# Substitutions in a nanobody designed against acyl-CoA-binding protein

The target was an acyl-CoA-binding protein from Bacteroidota.

Target sequence: MSNLKENFEQAVKESKELSKRPDNETLLKLYSLYKQATDGDMPDDTEKPKMFDFVAQAKYDAWKNRKGTSGDEAMQAYVDLVTALKEK

Starting nanobody, numbered sequentially along the chain: EVQLLESGGGEVQPGGSLRLSCAASGFVDGLFSLSWYRQAPGKQREWVSTILRNGNKNYAESVKGRFTISRDNAKNTLYLQMSSLRAEDTAVYYCATVHLRYSDGRFDYFEYWGQGTLVTVKP

Modelled complex:
Amino acid sequence: MSNLKENFEQAVKESKELSKRPDNETLLKLYSLYKQATDGDMPDDTEKPKMFDFVAQAKYDAWKNRKGTSGDEAMQAYVDLVTALKEK
Amino acid sequence: EVQLLESGGGEVQPGGSLRLSCAASGFVDGLFSLSWYRQAPGKQREWVSTILRNGNKNYAESVKGRFTISRDNAKNTLYLQMSSLRAEDTAVYYCATVHLRYSDGRFDYFEYWGQGTLVTVKP
Repeated sequence: MSNLKENFEQAVKESKELSKRPDNETLLKLYSLYKQATDGDMPDDTEKPKMFDFVAQAKYDAWKNRKGTSGDEAMQAYVDLVTALKEK
Repeated sequence: EVQLLESGGGEVQPGGSLRLSCAASGFVDGLFSLSWYRQAPGKQREWVSTILRNGNKNYAESVKGRFTISRDNAKNTLYLQMSSLRAEDTAVYYCATVHLRYSDGRFDYFEYWGQGTLVTVKP
């Protein structure tokens, strides 16, 4: 039902208001959970980034590794992560 | 804001060695990557090497086995040890770094670049 989506949307807003910058691994988790929640599995034919573009490669790998996670699971994981980050 | 300052460039004979340094200052916490690029006269800037925060080192094929990237986290300094230098290694060498940024579903990054240091390998 809509409670999870409302919680997810609130967590997205709150991710802009974190008092401390999360570390790089956590930023990639936020990104990949958001992509999985909103867009689902990364398409198999997504163009791989160039070897030296390490940011793009990190984004690609992080989202690809979420394959099979449902949108609802990704939303809940995103909410949990933002909640944990706010408590810090 | 991150500030990067390269040093260690100079002239060297073919087969020689140089060590480049890049001192990072300012907001250096959480840098995602530290990289060396180079630009030869009349050519596009090309990637040389990157060290990631987890210590993983990557090299362009043209320098693999001859160049070694490293860093000293206590001094916030990036190094490039160059050996077996060739005329085609002549270039201005730049260090660069990246901060990751995430906000409201947008994932982005900021790039910071040094001013460069010239390496000349004599013909």

The structures were modelled, and every effect on binding was computed from them rather than measured.

## Step 1: Y109L

Y109L was predicted to disfavor complex formation strongly. In the starting design, which served as the first baseline, this CDR3 tyrosine rested against target V55. With leucine there, the nanobody could not be placed reliably on the target. Leucine is hydrophobic enough to suit a valine, so what went missing was probably the reach of the ring, or its support for the loop. Y109 stayed.

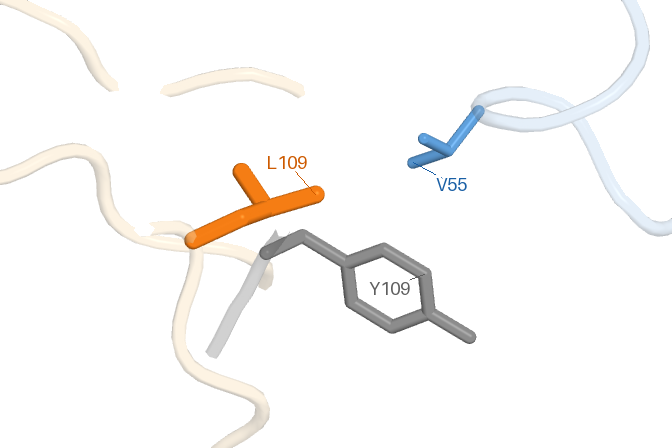
Y109L laid onto the earlier pose near target V55, with the old side chain gray, the new one orange and the target residue blue. Each close-up shows one of several predicted models, with close polar atoms joined by dashes; the text counts only contacts that most of the models share.

## Step 2: F107T

F107T modified CDR3, and the predicted affinity fell. The phenylalanine had lain against target L27, L28, Y31 and K59, a largely hydrophobic patch on the helices, whereas the threonine variant had no convincing binding mode. A short, partly polar side chain presumably covered that surface poorly. The baseline was unchanged.

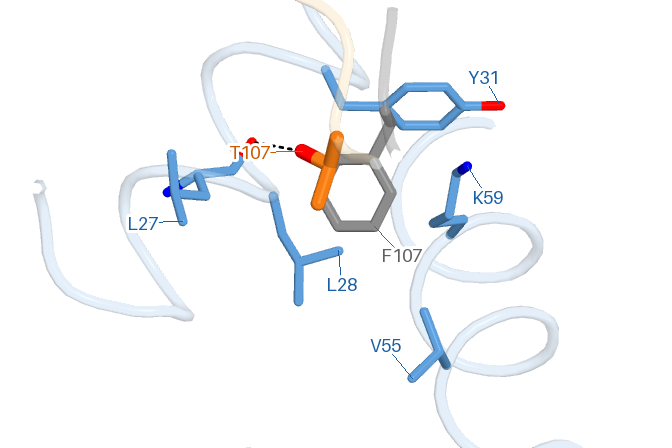
F107T with target L27, L28, Y31, V55 and K59.

## Step 3: L100Y

The L100Y variant's computed affinity was far lower than the baseline's. L100, in CDR3, had touched target N24 and V55 while its backbone hydrogen-bonded to target R21. The variant's placement was too uncertain to read contacts from, but a bulky ring may have crowded the site and displaced that backbone. Leucine was retained.

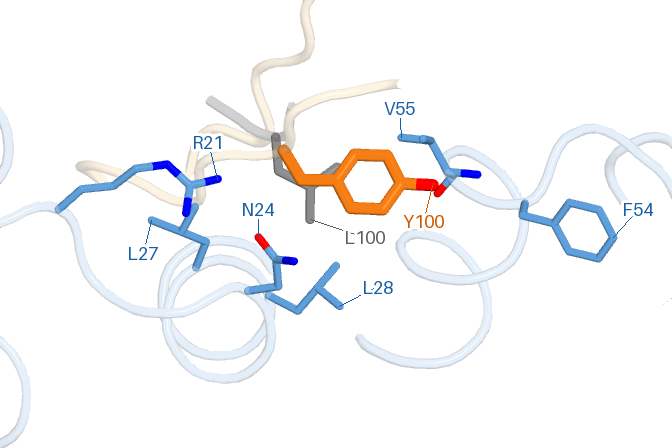
L100Y laid onto the earlier pose, among target R21, N24, L27, L28, F54 and V55.

## Step 4: H99R

Given H99R, the variant was expected to surpass the baseline in binding by a wide margin. The CDR3 histidine had made no consistent contact with the target, and the arginine ended up near target R21. Two positive charges would ordinarily repel, so the contacts did not explain the gain, although an effect on the shape of CDR3 was conceivable. H99R was carried forward.

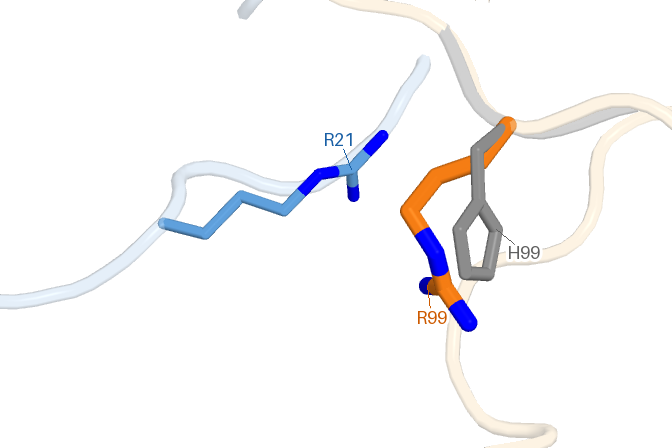
H99R beside target R21.

## Step 5: S103Y

As for S103Y, it was predicted to bind about as well as the baseline. The CDR3 serine had only grazed target S15 and K16, and tyrosine settled more fully against K16. Next door, however, binder D104 lost its contact with target V12 and its backbone hydrogen bond to target S15. Gain and loss may have cancelled, and the substitution was not kept.

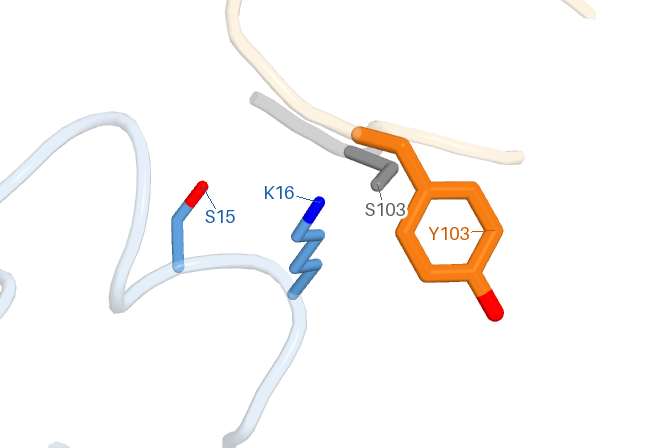
S103Y with target S15 and K16.

## Step 6: G30R

G30R likely disfavored complex formation, according to the prediction. The backbone hydrogen bond from this CDR1 position to target N24 survived, and arginine added a hydrogen bond to the backbone of target R21. The contacts alone therefore gave no reason for the decline. Perhaps ordering a long, charged side chain cost more than the new bond returned. Glycine stayed.

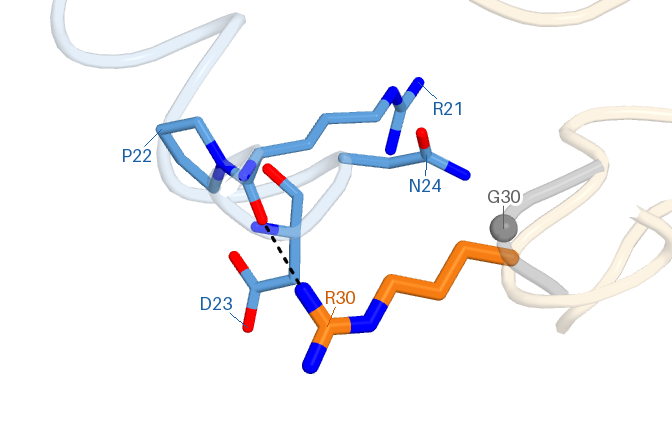
G30R alongside target R21, P22, D23 and N24.

## Step 7: F32L

With F32L in CDR1, the modelled affinity dropped steeply. F32 had nestled against target F54, V55 and A58, a hydrophobic stretch of helix, and the leucine variant found no well-defined position on the target. Hydrophobicity alone seemed insufficient here. A broad, flat ring was probably needed to span that surface and meet the target's own phenylalanine, and the baseline kept F32.

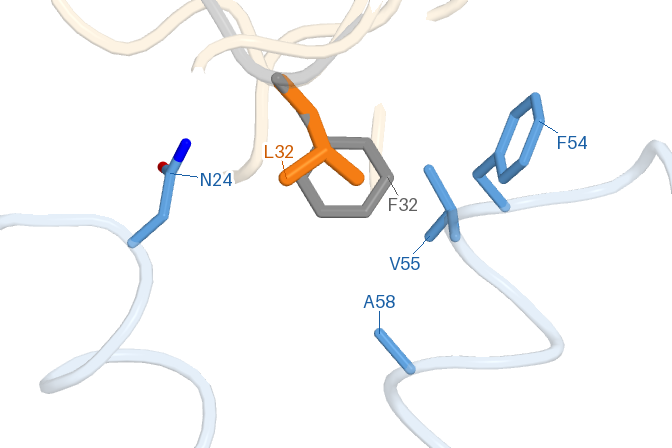
F32L with target N24, F54, V55 and A58.

## Step 8: R53Y

The R53Y variant's predicted affinity was higher than the baseline's. Arginine at this CDR2 position had no lasting partner on the target, while tyrosine lay against target N24 and E25. Its rigid ring and polar tip plausibly suited these polar helical residues better than a flexible chain did. Binder Y102 lost its contact with target L27, apparently an affordable price. R53Y joined H99R in the baseline.

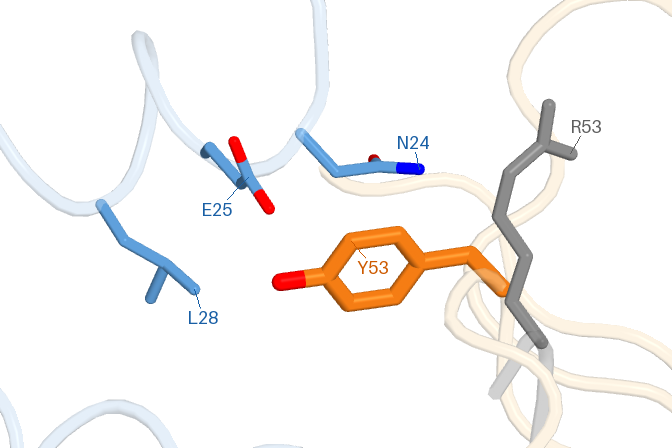
R53Y near target N24, E25 and L28.

## Step 9: D104I

Given D104I, the variant was expected to fall short of the baseline in binding. The CDR3 aspartate had touched target V12 and K16, with a salt bridge to K16 and a backbone hydrogen bond to target S15. Isoleucine kept only the packing against K16, and binder L31 also lost its backbone hydrogen bond to target N24. A side chain branched so close to the backbone may have fitted the loop badly, giving up polar interactions without replacing them. It was not adopted.

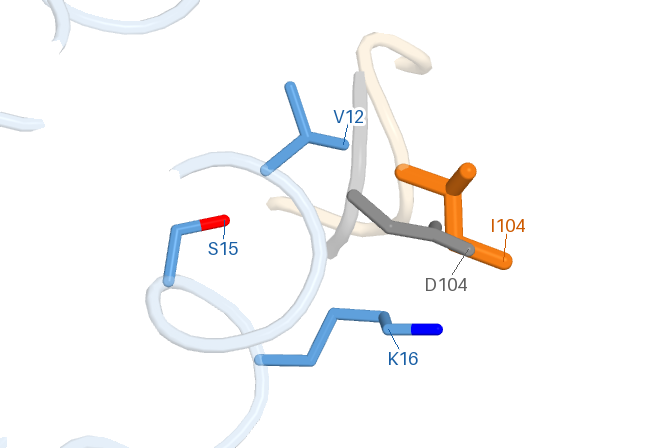
D104I with target V12, S15 and K16.

## Step 10: Y102R

For Y102R, the prediction was weaker binding. The CDR3 tyrosine had sat against target L30, Y31 and Y78 and hydrogen-bonded to Y78. Arginine traded all this for a hydrogen bond to the backbone of target L18. The backbone hydrogen bonds from binder L31 to target N24 and from binder D104 to target S15 disappeared too. This aromatic site seemed to prefer a ring with a hydroxyl to a charged chain, and Y102 remained.

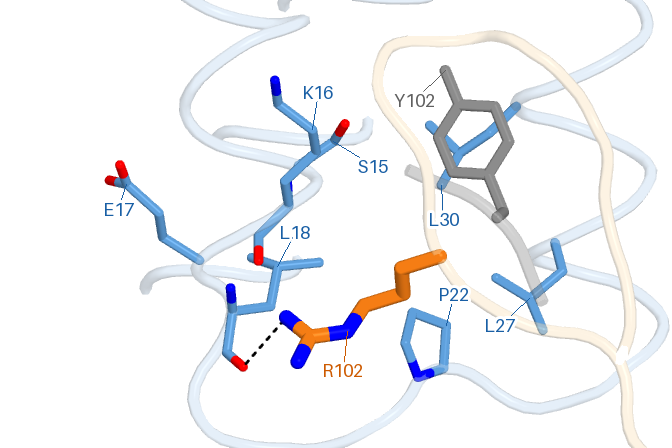
Y102R among target S15, K16, E17, L18, P22, L27 and L30.

## Step 11: S103R

S103R was predicted to leave complex formation essentially unaffected. Serine had brushed target K16, and arginine made fuller contact with it. Any benefit from laying two long side chains together may have been small, or offset by their like charges. The baseline kept its serine.

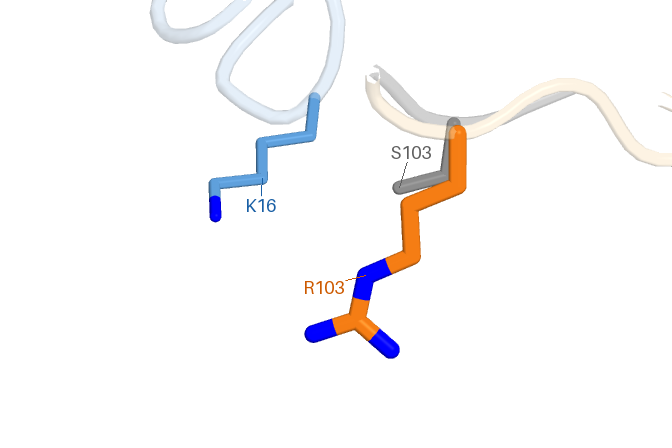
S103R beside target K16.

## Step 12: G30N

G30N gave this CDR1 position a side chain, and the computed affinity held steady. Asparagine preserved the backbone hydrogen bond to target N24 and added a contact with target D23. Glycine was evidently not essential, which suggested that arginine's earlier penalty came from its length or charge. G30N was not carried forward.

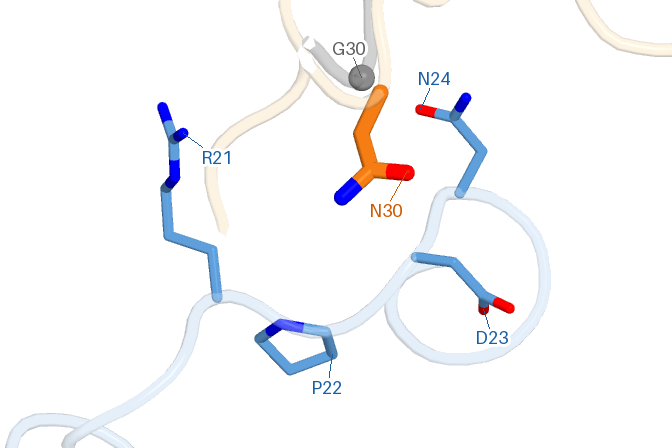
G30N with target R21, P22, D23 and N24.

## Step 13: F107L

The F107L variant's modelled affinity exceeded the baseline's. Leucine no longer reached target L27, but it kept the contacts with target L28, Y31 and K59, and its backbone gained a hydrogen bond to K59. Elsewhere, binder D104 lost its backbone hydrogen bond to target S15. Taken with the threonine result, this suggested that the site needed a sizeable hydrophobic group but not necessarily a ring, and that leucine let the main chain approach more favorably. F107L entered the baseline.

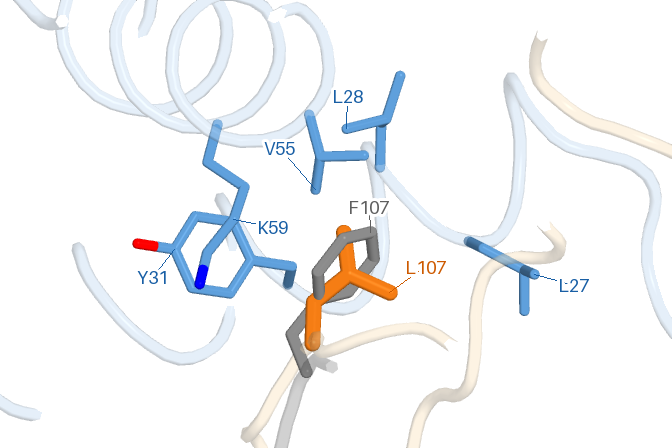
F107L against target L27, L28, Y31, V55 and K59.

## Step 14: G30N

Given G30N again, now alongside L107, the variant was expected to roughly equal the baseline in binding. As before, asparagine touched target D23 and maintained the backbone hydrogen bond to target N24. The change in CDR3 had not made that extra contact any more useful, and G30 stayed.

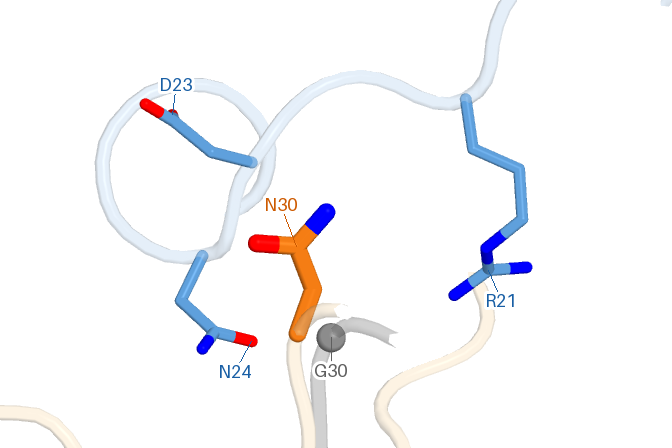
G30N near target R21, D23 and N24.

## Step 15: D104L

In the case of D104L, predicted binding was about the same. The salt bridge to target K16 was gone, but leucine still leaned on K16 and also reached target V12, which isoleucine had not done. Hydrophobic contact could apparently stand in for the charge pair if the shape was suitable, although the two substitutions were made on different baselines. Aspartate was retained.

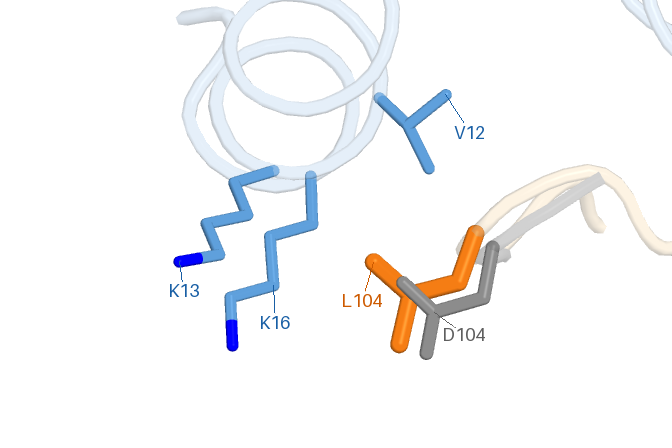
D104L with target V12, K13 and K16.

## Step 16: T50V

T50V likely made little difference to complex formation, going by the prediction. Threonine and valine are nearly the same shape, and both met target F54 from this CDR2 position. Binder N58 lost its own contact with F54, which may have offset any advantage from replacing a hydroxyl with a methyl group. The baseline did not change.

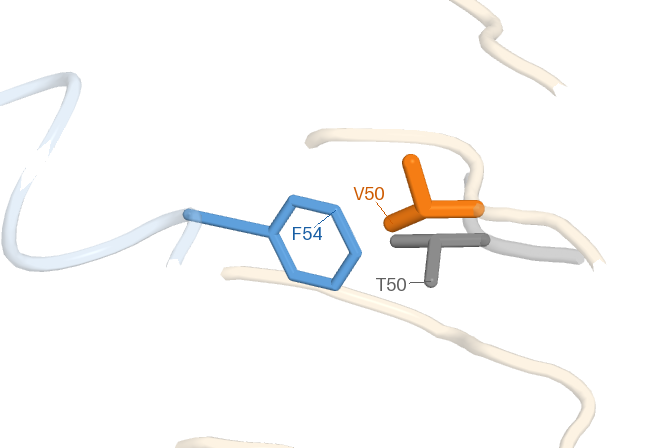
T50V beside target F54.

## Step 17: N58Y

N58Y put another ring into CDR2, and the predicted affinity stayed level. Tyrosine touched target F54 just as asparagine had. That phenylalanine was already surrounded by binder F32, W47, T50 and L52, so a larger neighbor perhaps had little left to cover. N58 was kept.

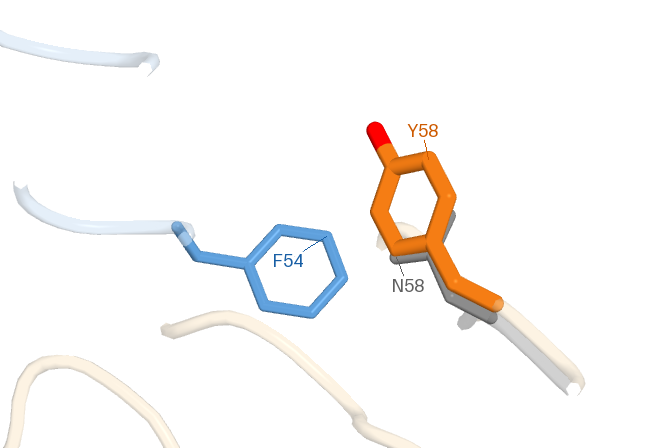
N58Y beside target F54.

## Step 18: S103E

The S103E variant's computed affinity was much the same as the baseline's. Glutamate turned serine's glancing contact with target K16 into closer packing, but no salt bridge appeared despite the opposite charges. Aromatic, positive and negative side chains had now all met K16 without benefit, suggesting that contact from this position contributed little. Serine stayed.

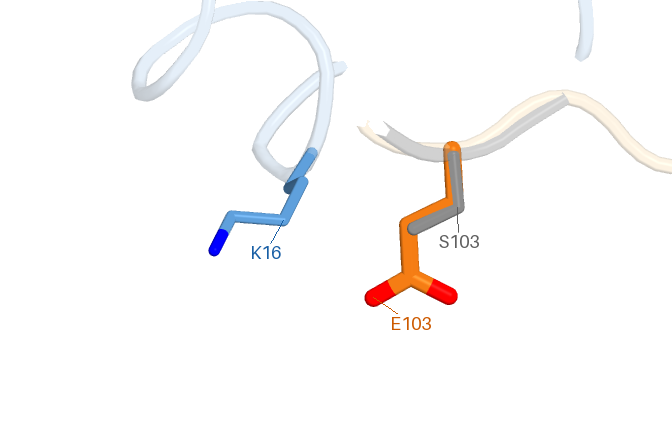
S103E next to target K16.

## Step 19: Y53H

Given Y53H, the variant was expected to bind about as well as the baseline. Tyrosine had contacted target N24 and E25 and, in this baseline, hydrogen-bonded to E25. Histidine kept only the N24 contact. A ring against N24 may therefore have supplied most of the benefit at this position, with the E25 interaction adding little. Y53 was retained.

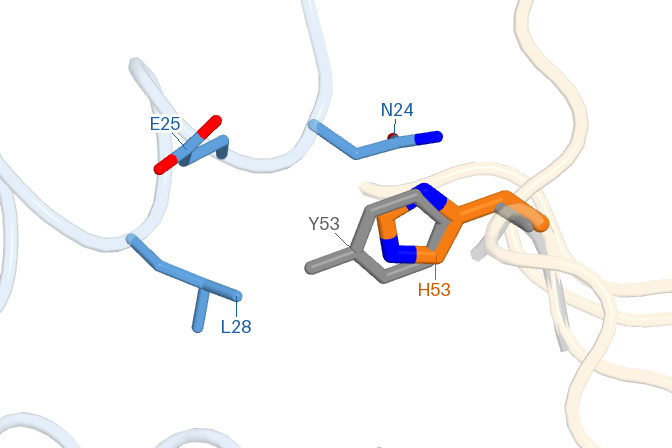
Y53H with target N24, E25 and L28.

## The final design

The best design overall was H99R+R53Y+F107L, which was predicted to bind far better than the starting nanobody and had a confidently modelled interface.

Final sequence: EVQLLESGGGEVQPGGSLRLSCAASGFVDGLFSLSWYRQAPGKQREWVSTILYNGNKNYAESVKGRFTISRDNAKNTLYLQMSSLRAEDTAVYYCATVRLRYSDGRLDYFEYWGQGTLVTVKP

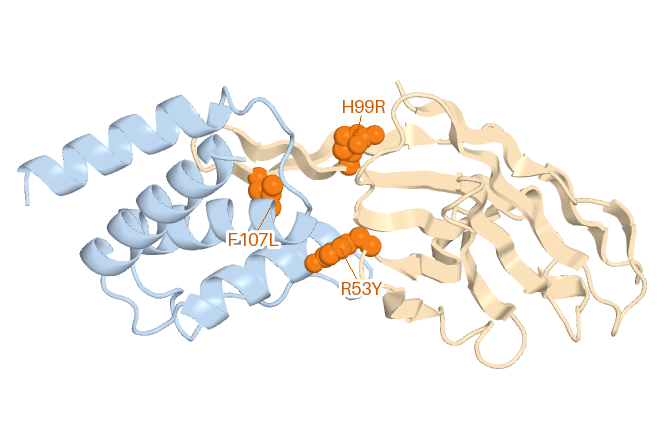
The whole final complex, with the target pale blue, the binder pale orange and the side chains of H99R+R53Y+F107L as orange spheres.

## What the target wanted from a binder

The predictions favored well-fitted hydrophobic cover over two areas. Around target F54 and V55, they preferred aromatic rings at binder positions 32 and 109 and leucine at 100. Binder W47, T50, L52 and N58 completed the surroundings of F54, although W47 and L52 were never varied. Around target Y31, they favored tyrosine at binder position 102, hydrogen-bonded to target Y78, and leucine at 107, reaching target L28 and K59.

Beyond those areas, the predictions favored a ring, either tyrosine or histidine, at binder position 53 against target N24. They also strongly preferred arginine to histidine at 99, for reasons the contacts did not reveal. Binder position 104 accepted aspartate or leucine against target K16, position 30 accepted glycine or asparagine, and position 103 tolerated everything tried.

The substitutions predicted to cost most were those that replaced the binder's ring at 32 or 109 with leucine, or enlarged its leucine at 100 to tyrosine. The predictions also argued against arginine at 30 or 102, isoleucine at 104 and threonine at 107.